The target is a bacterial protein containing an (S)-ureidoglycine aminohydrolase cupin domain. The site spans several strands and neighboring loops, where nonpolar side chains lie among acidic ones.

Target sequence: MATPTSSAHDTANIDLGAKAEKPNATIPGTADAAVTVWEDDRIDTGLWECTPGAFAATRVGYTEICTILSGTVTLEVEGAEPELFGPGDVMVTPSGWEGTWIVHEPLRKHYTIIKD

Starting design, a helical minibinder of 94 residues: NEEENEKGEEGLTPTERKAKLMIIKAFGRIVRYYLKKGLKKIKESVKKEPHKFRRLLEHFKKFKEEYEKIENEEVEEIVKVVEEGIKLLEEALQ

Modelled complex:
């Protein structure tokens, strides 16, 4: 069997479905949704979106590479300079990373998770 | 409680308004970080990453434009902080 291309076109306009409140939200009402483009035992890549809000995050057993498609977000890491990201920006949160995402506007990203 | 879920001005419930204020305060905290670093250190950082600071200035200006007309004492205080951040970044990028 041939393995077809997995793709997403017009990523800004793809409907990601209904958002659900994040269990790790630090501001009530922070909600997200995602669709997978491709997942296997090494990688998981897709689209994700989130309401304005905030949530705590950790990277246990994986590294995540993100490209911001729309919106703005700040990553806060204890003891480090906070970093603000907007459309076109890339961030890498490597395995072992801990921090807080502060979502200033409705945020959409392309994410790629690389499993350790 | 039905009263806690009613939307008021801007179509937000009281819980949603509180969450929005928390997000606004977080932005103010980020601006204060840069103000505390000061012009000399920001100029040094600009030499290394000028595109980052041009984008940061854009975000500060967008925030000011969105919130400068909001009649709320806490929001007005944060807008003043953001105005100072804009002045800092404009000078550093010259």
């Amino acid at each position: 069997m041939a393995t077809p291309t997995s793709s997403a076109h017009d990523t800004a306009n793809i409907d990601l479905g209904a958002k659900a409140e994040k269990p790790n939200a630090t501001i009530p009402g922070t909600a997200d949704a995602a669709v997978t483009v491709w997942e296997d035992d090494r990688i998981d890549t897709g689209l994700w979106e989130c309401t304005p809000g905030a949530f705590a995050a950790t990277r246990v057993g994986y590294t995540e590479i993100c490209t911001i498609l729309s919106g703005t977000v700040t990553l806060e890491v204890e003891g480090a300079e906070p970093e603000l990201f907007g459309p076109g920006d890339v961030m890498v949160t490597p395995s072992g990373w801990e921090g807080t995402w502060i979502v200033h506007e409705p945020l959409r990203k392309h994410y790629t998770i690389i499993k350790d | 409680n039905e009263e806690e879920n009613e939307k008021g001005e801007e179509g937000l419930t009281p819980t949603e308004r509180k969450a929005k204020l928390m997000i606004i305060k977080a932005f103010g905290r980020i601006v204060r970080y840069y103000l505390k670093k000061g012009l000399k250190k920001i100029k040094e950082s600009v030499k290394k990453e000028p595109h980052k600071f041009r984008r940061l200035l854009e975000h500060f200006k967008k925030f000011k434009e969105e919130y400068e007309k909001i009649e709320n004492e806490e929001v007005e205080e944060i807008v003043k902080v953001v105005e100072e951040g804009i002045k800092l970044l404009e000078e550093a990028l010259q």

None of these binders has been made or tested, so all structures and binding effects are computed predictions. Each trial mutates the working design, meaning the best binder so far, which initially meets the target through its first and third helices.

Is it true that Y to W at position 33 would impair recognition of the target?

No, recognition is predicted to improve, and the mutation is kept. In the first helix, both rings lie against the target's E81 and P82. The larger tryptophan probably covers this loop better, although the binder's K37 loses its salt bridge to E81.

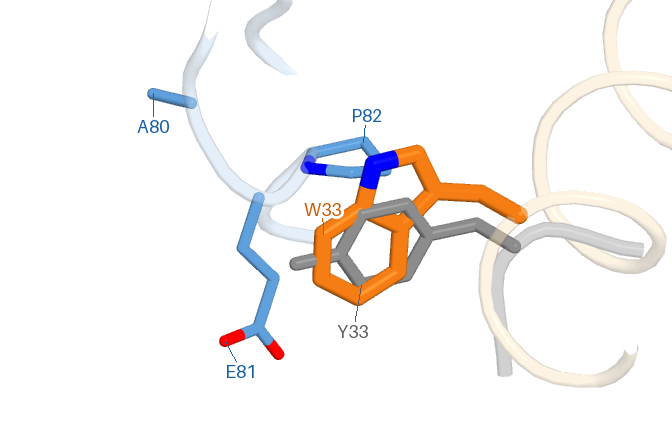
Y to W at position 33, with the old side chain gray, the new one orange and target residues A80, E81 and P82 blue. Here and below, any dashes link polar atoms that lie close in one sampled model; the text goes by what most predictions agree on, which may be fewer bonds.

True or false: combining I to L at position 23, I to Y at position 30 and W to Y at position 33 weakens binding?

True, predicted binding is far weaker, and the working design stands. Along the first helix, L23 adds the target's I27, and Y30 adds packing and a backbone hydrogen bond with the target's L84. However, the helpful tryptophan is gone, and the binder's Y34 loses its hold on the target's E81 and P82. The bulky Y30 may displace it, but this trial cannot separate the causes.

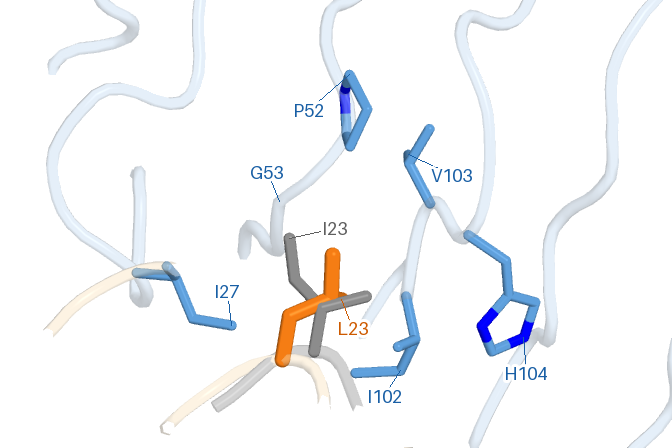
I to L at position 23, near target residues I27, P52 and G53.

Is the combination of A to S at position 26, Y to R at position 34 and R to E at position 55 neutral for binding?

No, it is predicted to be very detrimental and is dropped. No reliable bound structure emerges, so only the old contacts offer clues. The binder's A26 touches the target's I102, its Y34 holds the target's E81 and P82, and its R55 pairs with the target's D89, which a glutamate would plausibly repel.

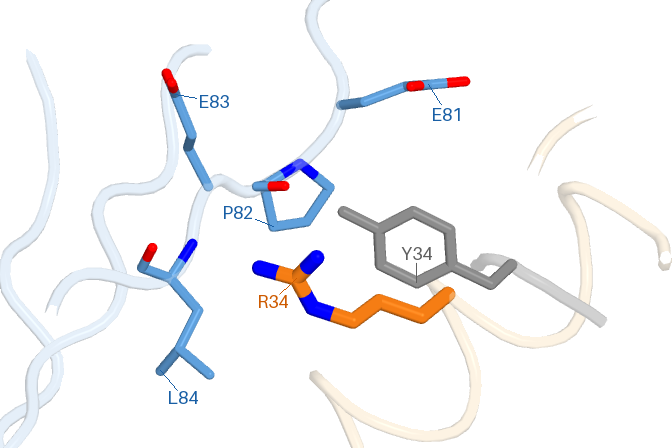
Y to R at position 34, with target residues E81, P82, E83 and L84.

Would I to L at position 23, on its own, disrupt binding?

No, it enhances modelled binding and joins the working design. Leucine keeps the contacts with the target's P52 and G53 and also reaches its I27, while the binder's R55 gives up a hydrogen bond to the target backbone. Branching farther from the helix seems to suit these loops. The earlier loss involving L23 therefore probably comes from its companion mutations.

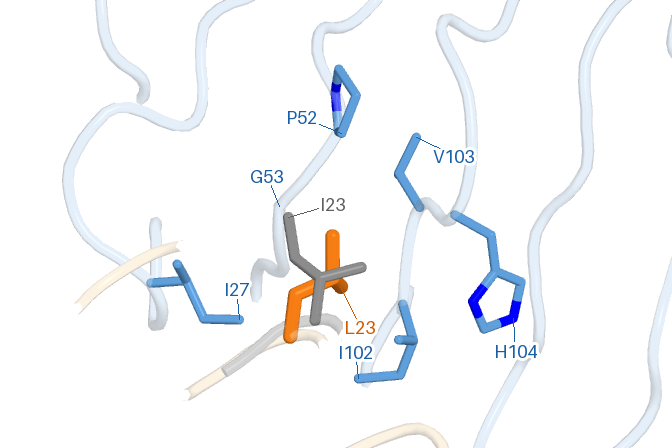
I to L at position 23, among target residues including I27, P52 and G53.

Is the target held more firmly with M to F at position 22, R to M at position 55 and L to A at position 56?

No, far less firmly in the prediction, so none is kept. In the first helix, F22 retains the target's I27 but loses P28. In the third, M55 touches the target's G86 instead of pairing with D89, and A56 hardly reaches the target's L84. The binder's Y34 also loses its contacts. Any of these losses could matter, and a restored salt bridge from the binder's K37 evidently cannot offset them.

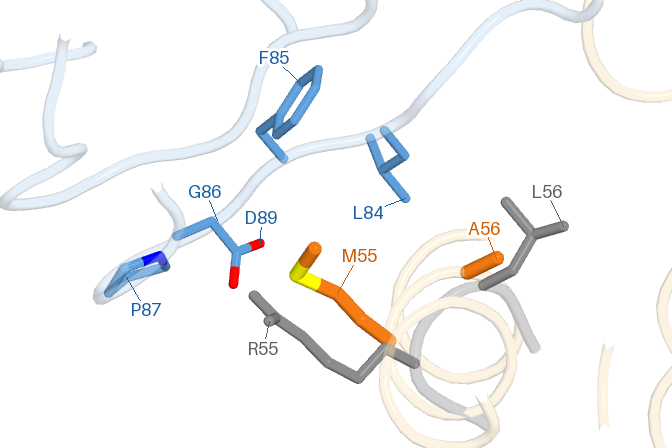
R to M at position 55 and L to A at position 56, near target residues L84, G86 and D89.

Might K to E at position 18 be expected to give poorer binding?

No, predicted binding is similar, and the working design keeps lysine. Neither side chain makes lasting contact with the target from this part of the first helix, which probably explains why reversing the charge matters little.

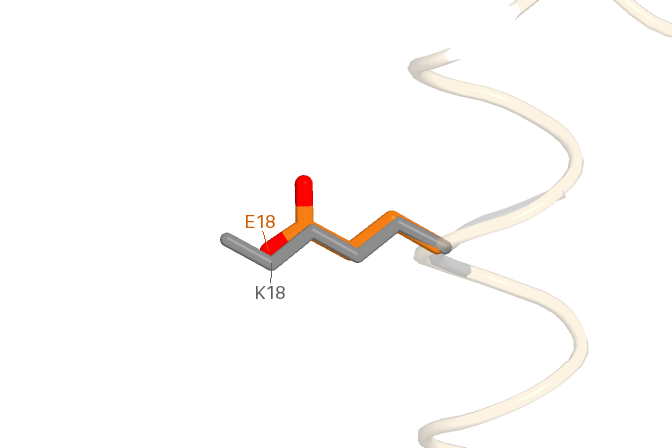
K to E at position 18, with no target residue near enough to draw.

I to V at position 30 would impair recognition: is that true?

Yes, predicted recognition is impaired, so isoleucine stays. Both side chains meet the target's T74 and P82, but valine is one carbon smaller and may fill the space less snugly. The binder's W33 also loses the target's A80, though its L23 gains the target's V103.

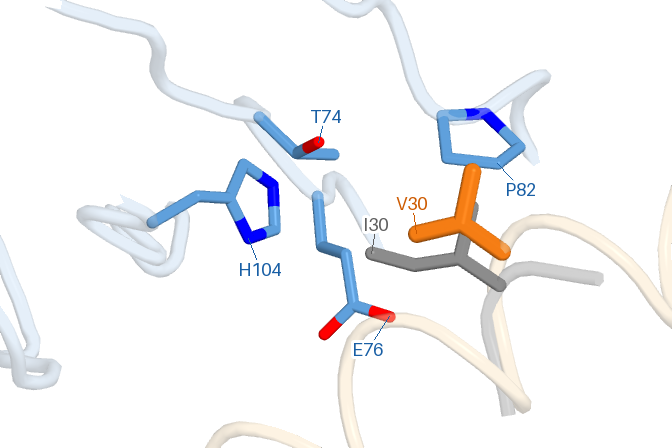
I to V at position 30, beside target residues T74, E76 and P82.

True or false: I to R at position 30, Y to R at position 34 and K to M at position 62 together make a weaker binder?

True, it is computed to be much weaker and is set aside. The binder cannot be placed on the target with confidence. Plausible causes include putting charge against the target's T74 and P82, removing the ring at position 34 and giving up the third helix's salt bridge to the target's E105.

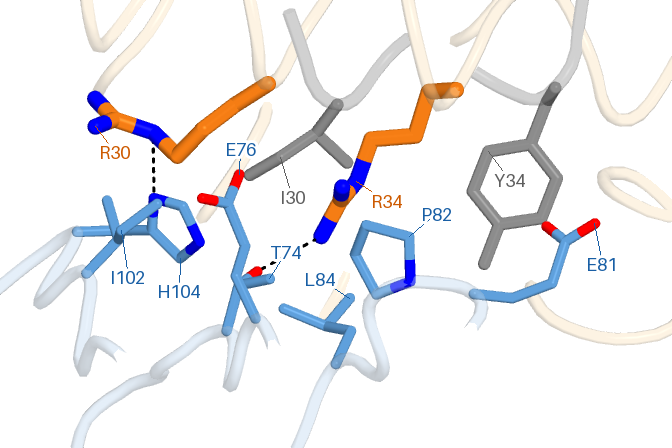
I to R at position 30 and Y to R at position 34, near target residues T74, E81 and P82.

Is it neutral to combine K to E at position 18, F to S at position 27 and F to Y at position 53?

No, it is predicted to be beneficial, and all three are carried forward. In the third helix, F53 only grazes the target's E81, whereas Y53 hydrogen bonds to it. The binder's S27 largely gives up the old ring's contact with the target's H104, while its I30 gains the target's I102. Since E18 alone is neutral, the benefit probably comes from S27, Y53 or both.

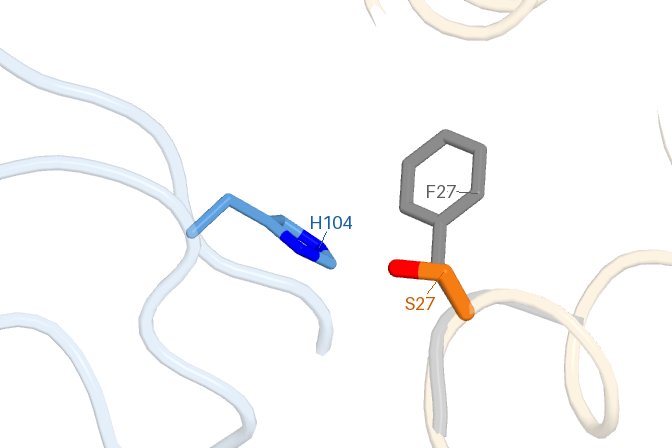
F to S at position 27, beside target residue H104.

Would R to K at position 29 disrupt binding?

No, modelled binding looks undisturbed, and arginine is retained. Either residue forms a salt bridge from the first helix to the target's E76, suggesting that the positive charge is what counts. The binder's I30 slips off the target's I102 at no evident cost.

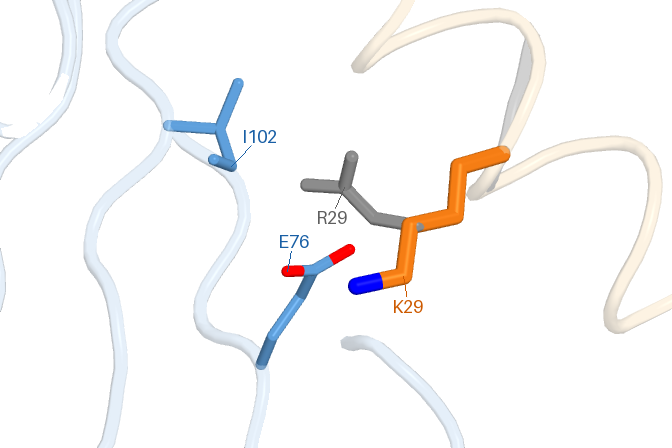
R to K at position 29, with target residues E76 and I102.

Does Y to K at position 34 leave the target more firmly bound than the working design does?

No, the predicted hold is far less firm, and tyrosine stays. Lysine forms a salt bridge with the target's E81 and still hydrogen bonds to the backbone of P82, but the packing against that proline disappears. The binder's K52 and Y53 also lose their bonds to E81. A complementary charge apparently cannot replace the ring and the network around it.

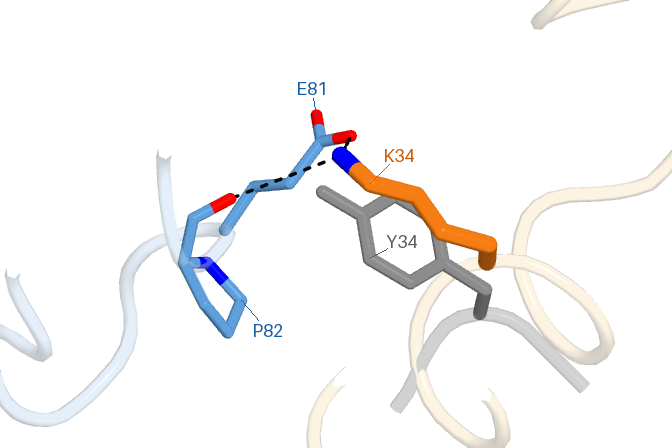
Y to K at position 34, with target residues E81 and P82.

Might the variant with A to K at position 26 bind more poorly?

No, binding is expected to be similar, and the mutation is not adopted. From the first helix, alanine touches the target's I102, while lysine also reaches its I27 and A54. There seems to be room for a long, flexible side chain, but the added contacts bring no clear gain.

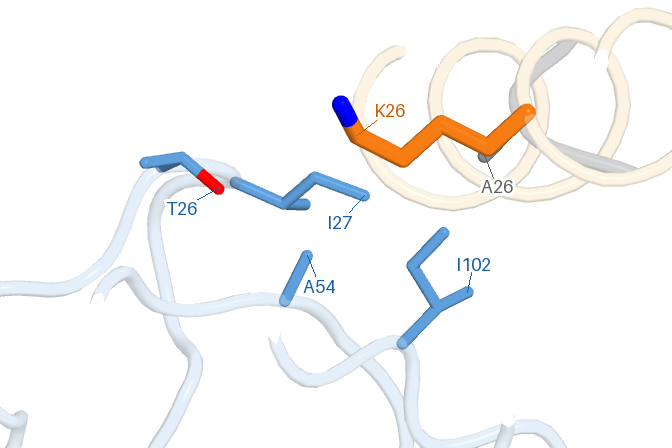
A to K at position 26, among target residues T26, I27, A54 and I102.

Is it true that Y to N at position 53 would impair recognition?

Yes, computed recognition suffers, so Y53 remains. Asparagine appears too short to reach the target's E81, and the binder's Y34 loses its hydrogen bond to that residue too. Although the binder's R55 gains contacts, the result supports a useful role for the two tyrosines around E81.

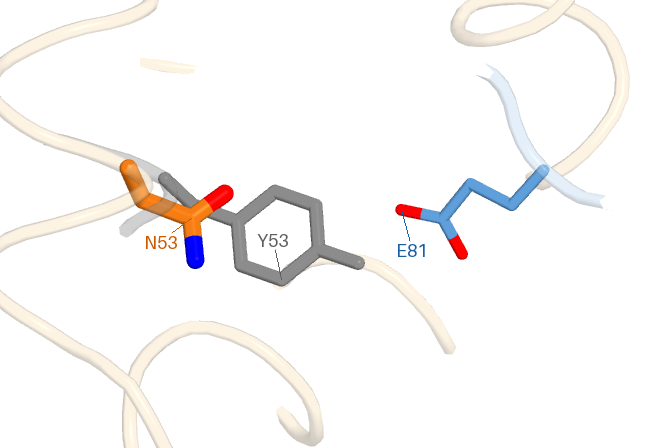
Y to N at position 53, with target residue E81.

True or false: L to F at position 23 makes the binder weaker?

True, predicted binding weakens, and leucine is kept. Phenylalanine still touches the target's I27 but trades P52 and G53 for V103 and H104. The rigid ring probably cannot settle where leucine fits.

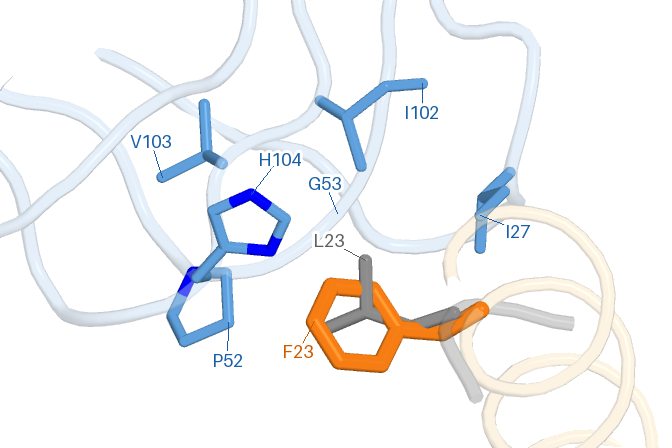
L to F at position 23, with target residues I27, P52, G53, V103 and H104.

Is K to N at position 52 neutral as far as binding goes?

Yes, it is predicted to be neutral, and the working design is unchanged. Lysine in the third helix pairs with the target's E81 and E83, while asparagine makes no persistent contact. Those salt bridges may contribute little because water competes for the charges.

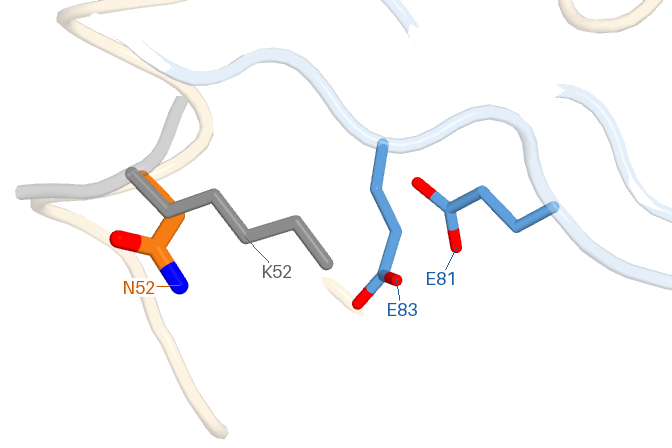
K to N at position 52, with target residues E81 and E83.

Would L to F at position 23, R to P at position 29 and S to D at position 45 together disrupt binding?

Yes, modelled binding is severely disrupted, and the set is dropped. The binder's F23, already unfavorable alone, now touches only the target's H104. Its P29 loses the salt bridge to the target's E76 and may distort the first helix, where Y34 stops packing against the target's P82. Position 45, in the second helix, has no stable target contact before or after.

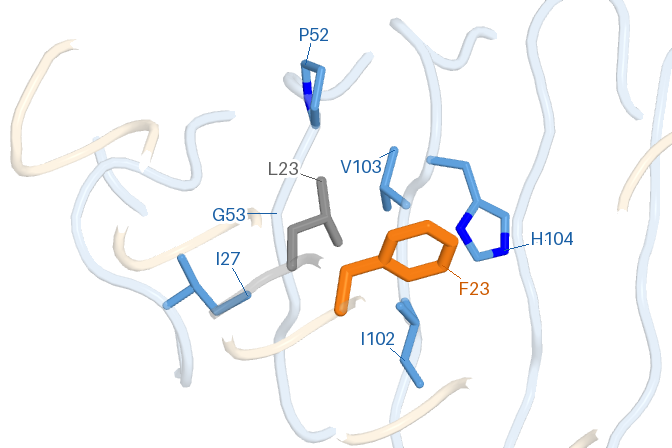
L to F at position 23, near target residues I27, P52, G53 and H104.

Which design is best overall?

It combines K to E at position 18, I to L at position 23, F to S at position 27, Y to W at position 33 and F to Y at position 53. It is predicted to bind far better than the start, with a confidently modelled interface.

Final sequence: NEEENEKGEEGLTPTEREAKLMLIKASGRIVRWYLKKGLKKIKESVKKEPHKYRRLLEHFKKFKEEYEKIENEEVEEIVKVVEEGIKLLEEALQ

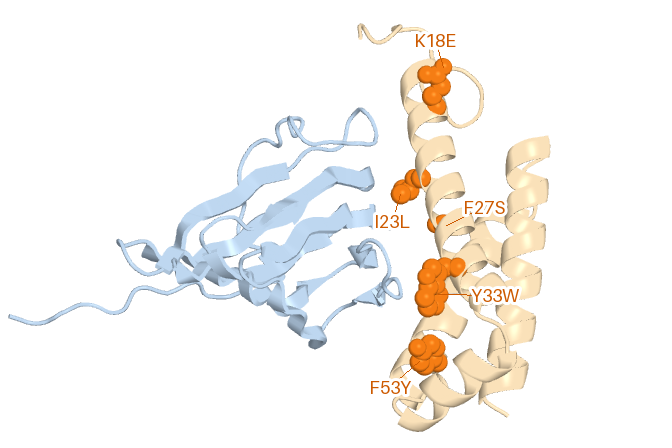
The final complex, with the target pale blue, the binder pale orange and side chains that differ from the start as orange spheres.

What does this target want from a binder?

The predictions favor well-fitted nonpolar side chains on the first helix: leucine at position 23 against the target's I27, P52 and G53, and isoleucine at position 30 against its T74 and P82. Around the target's E81 and P82 they favor aromatic binder residues, with W33 supplying packing, Y53 a hydrogen bond and Y34 both.

Positive binder residues at positions 29, 55 and 62 meet the target's E76, D89 and E105, while the binder's M22 and L56 add nonpolar contact. These seem worth preserving, though their contacts are removed only in combined mutations. Binder positions 18, 26 and 52 tolerate the single mutations tried. The predictions argue against valine at position 30, phenylalanine at 23, asparagine at 53 and especially a positive charge replacing Y34. Proline within the first helix is probably also best avoided.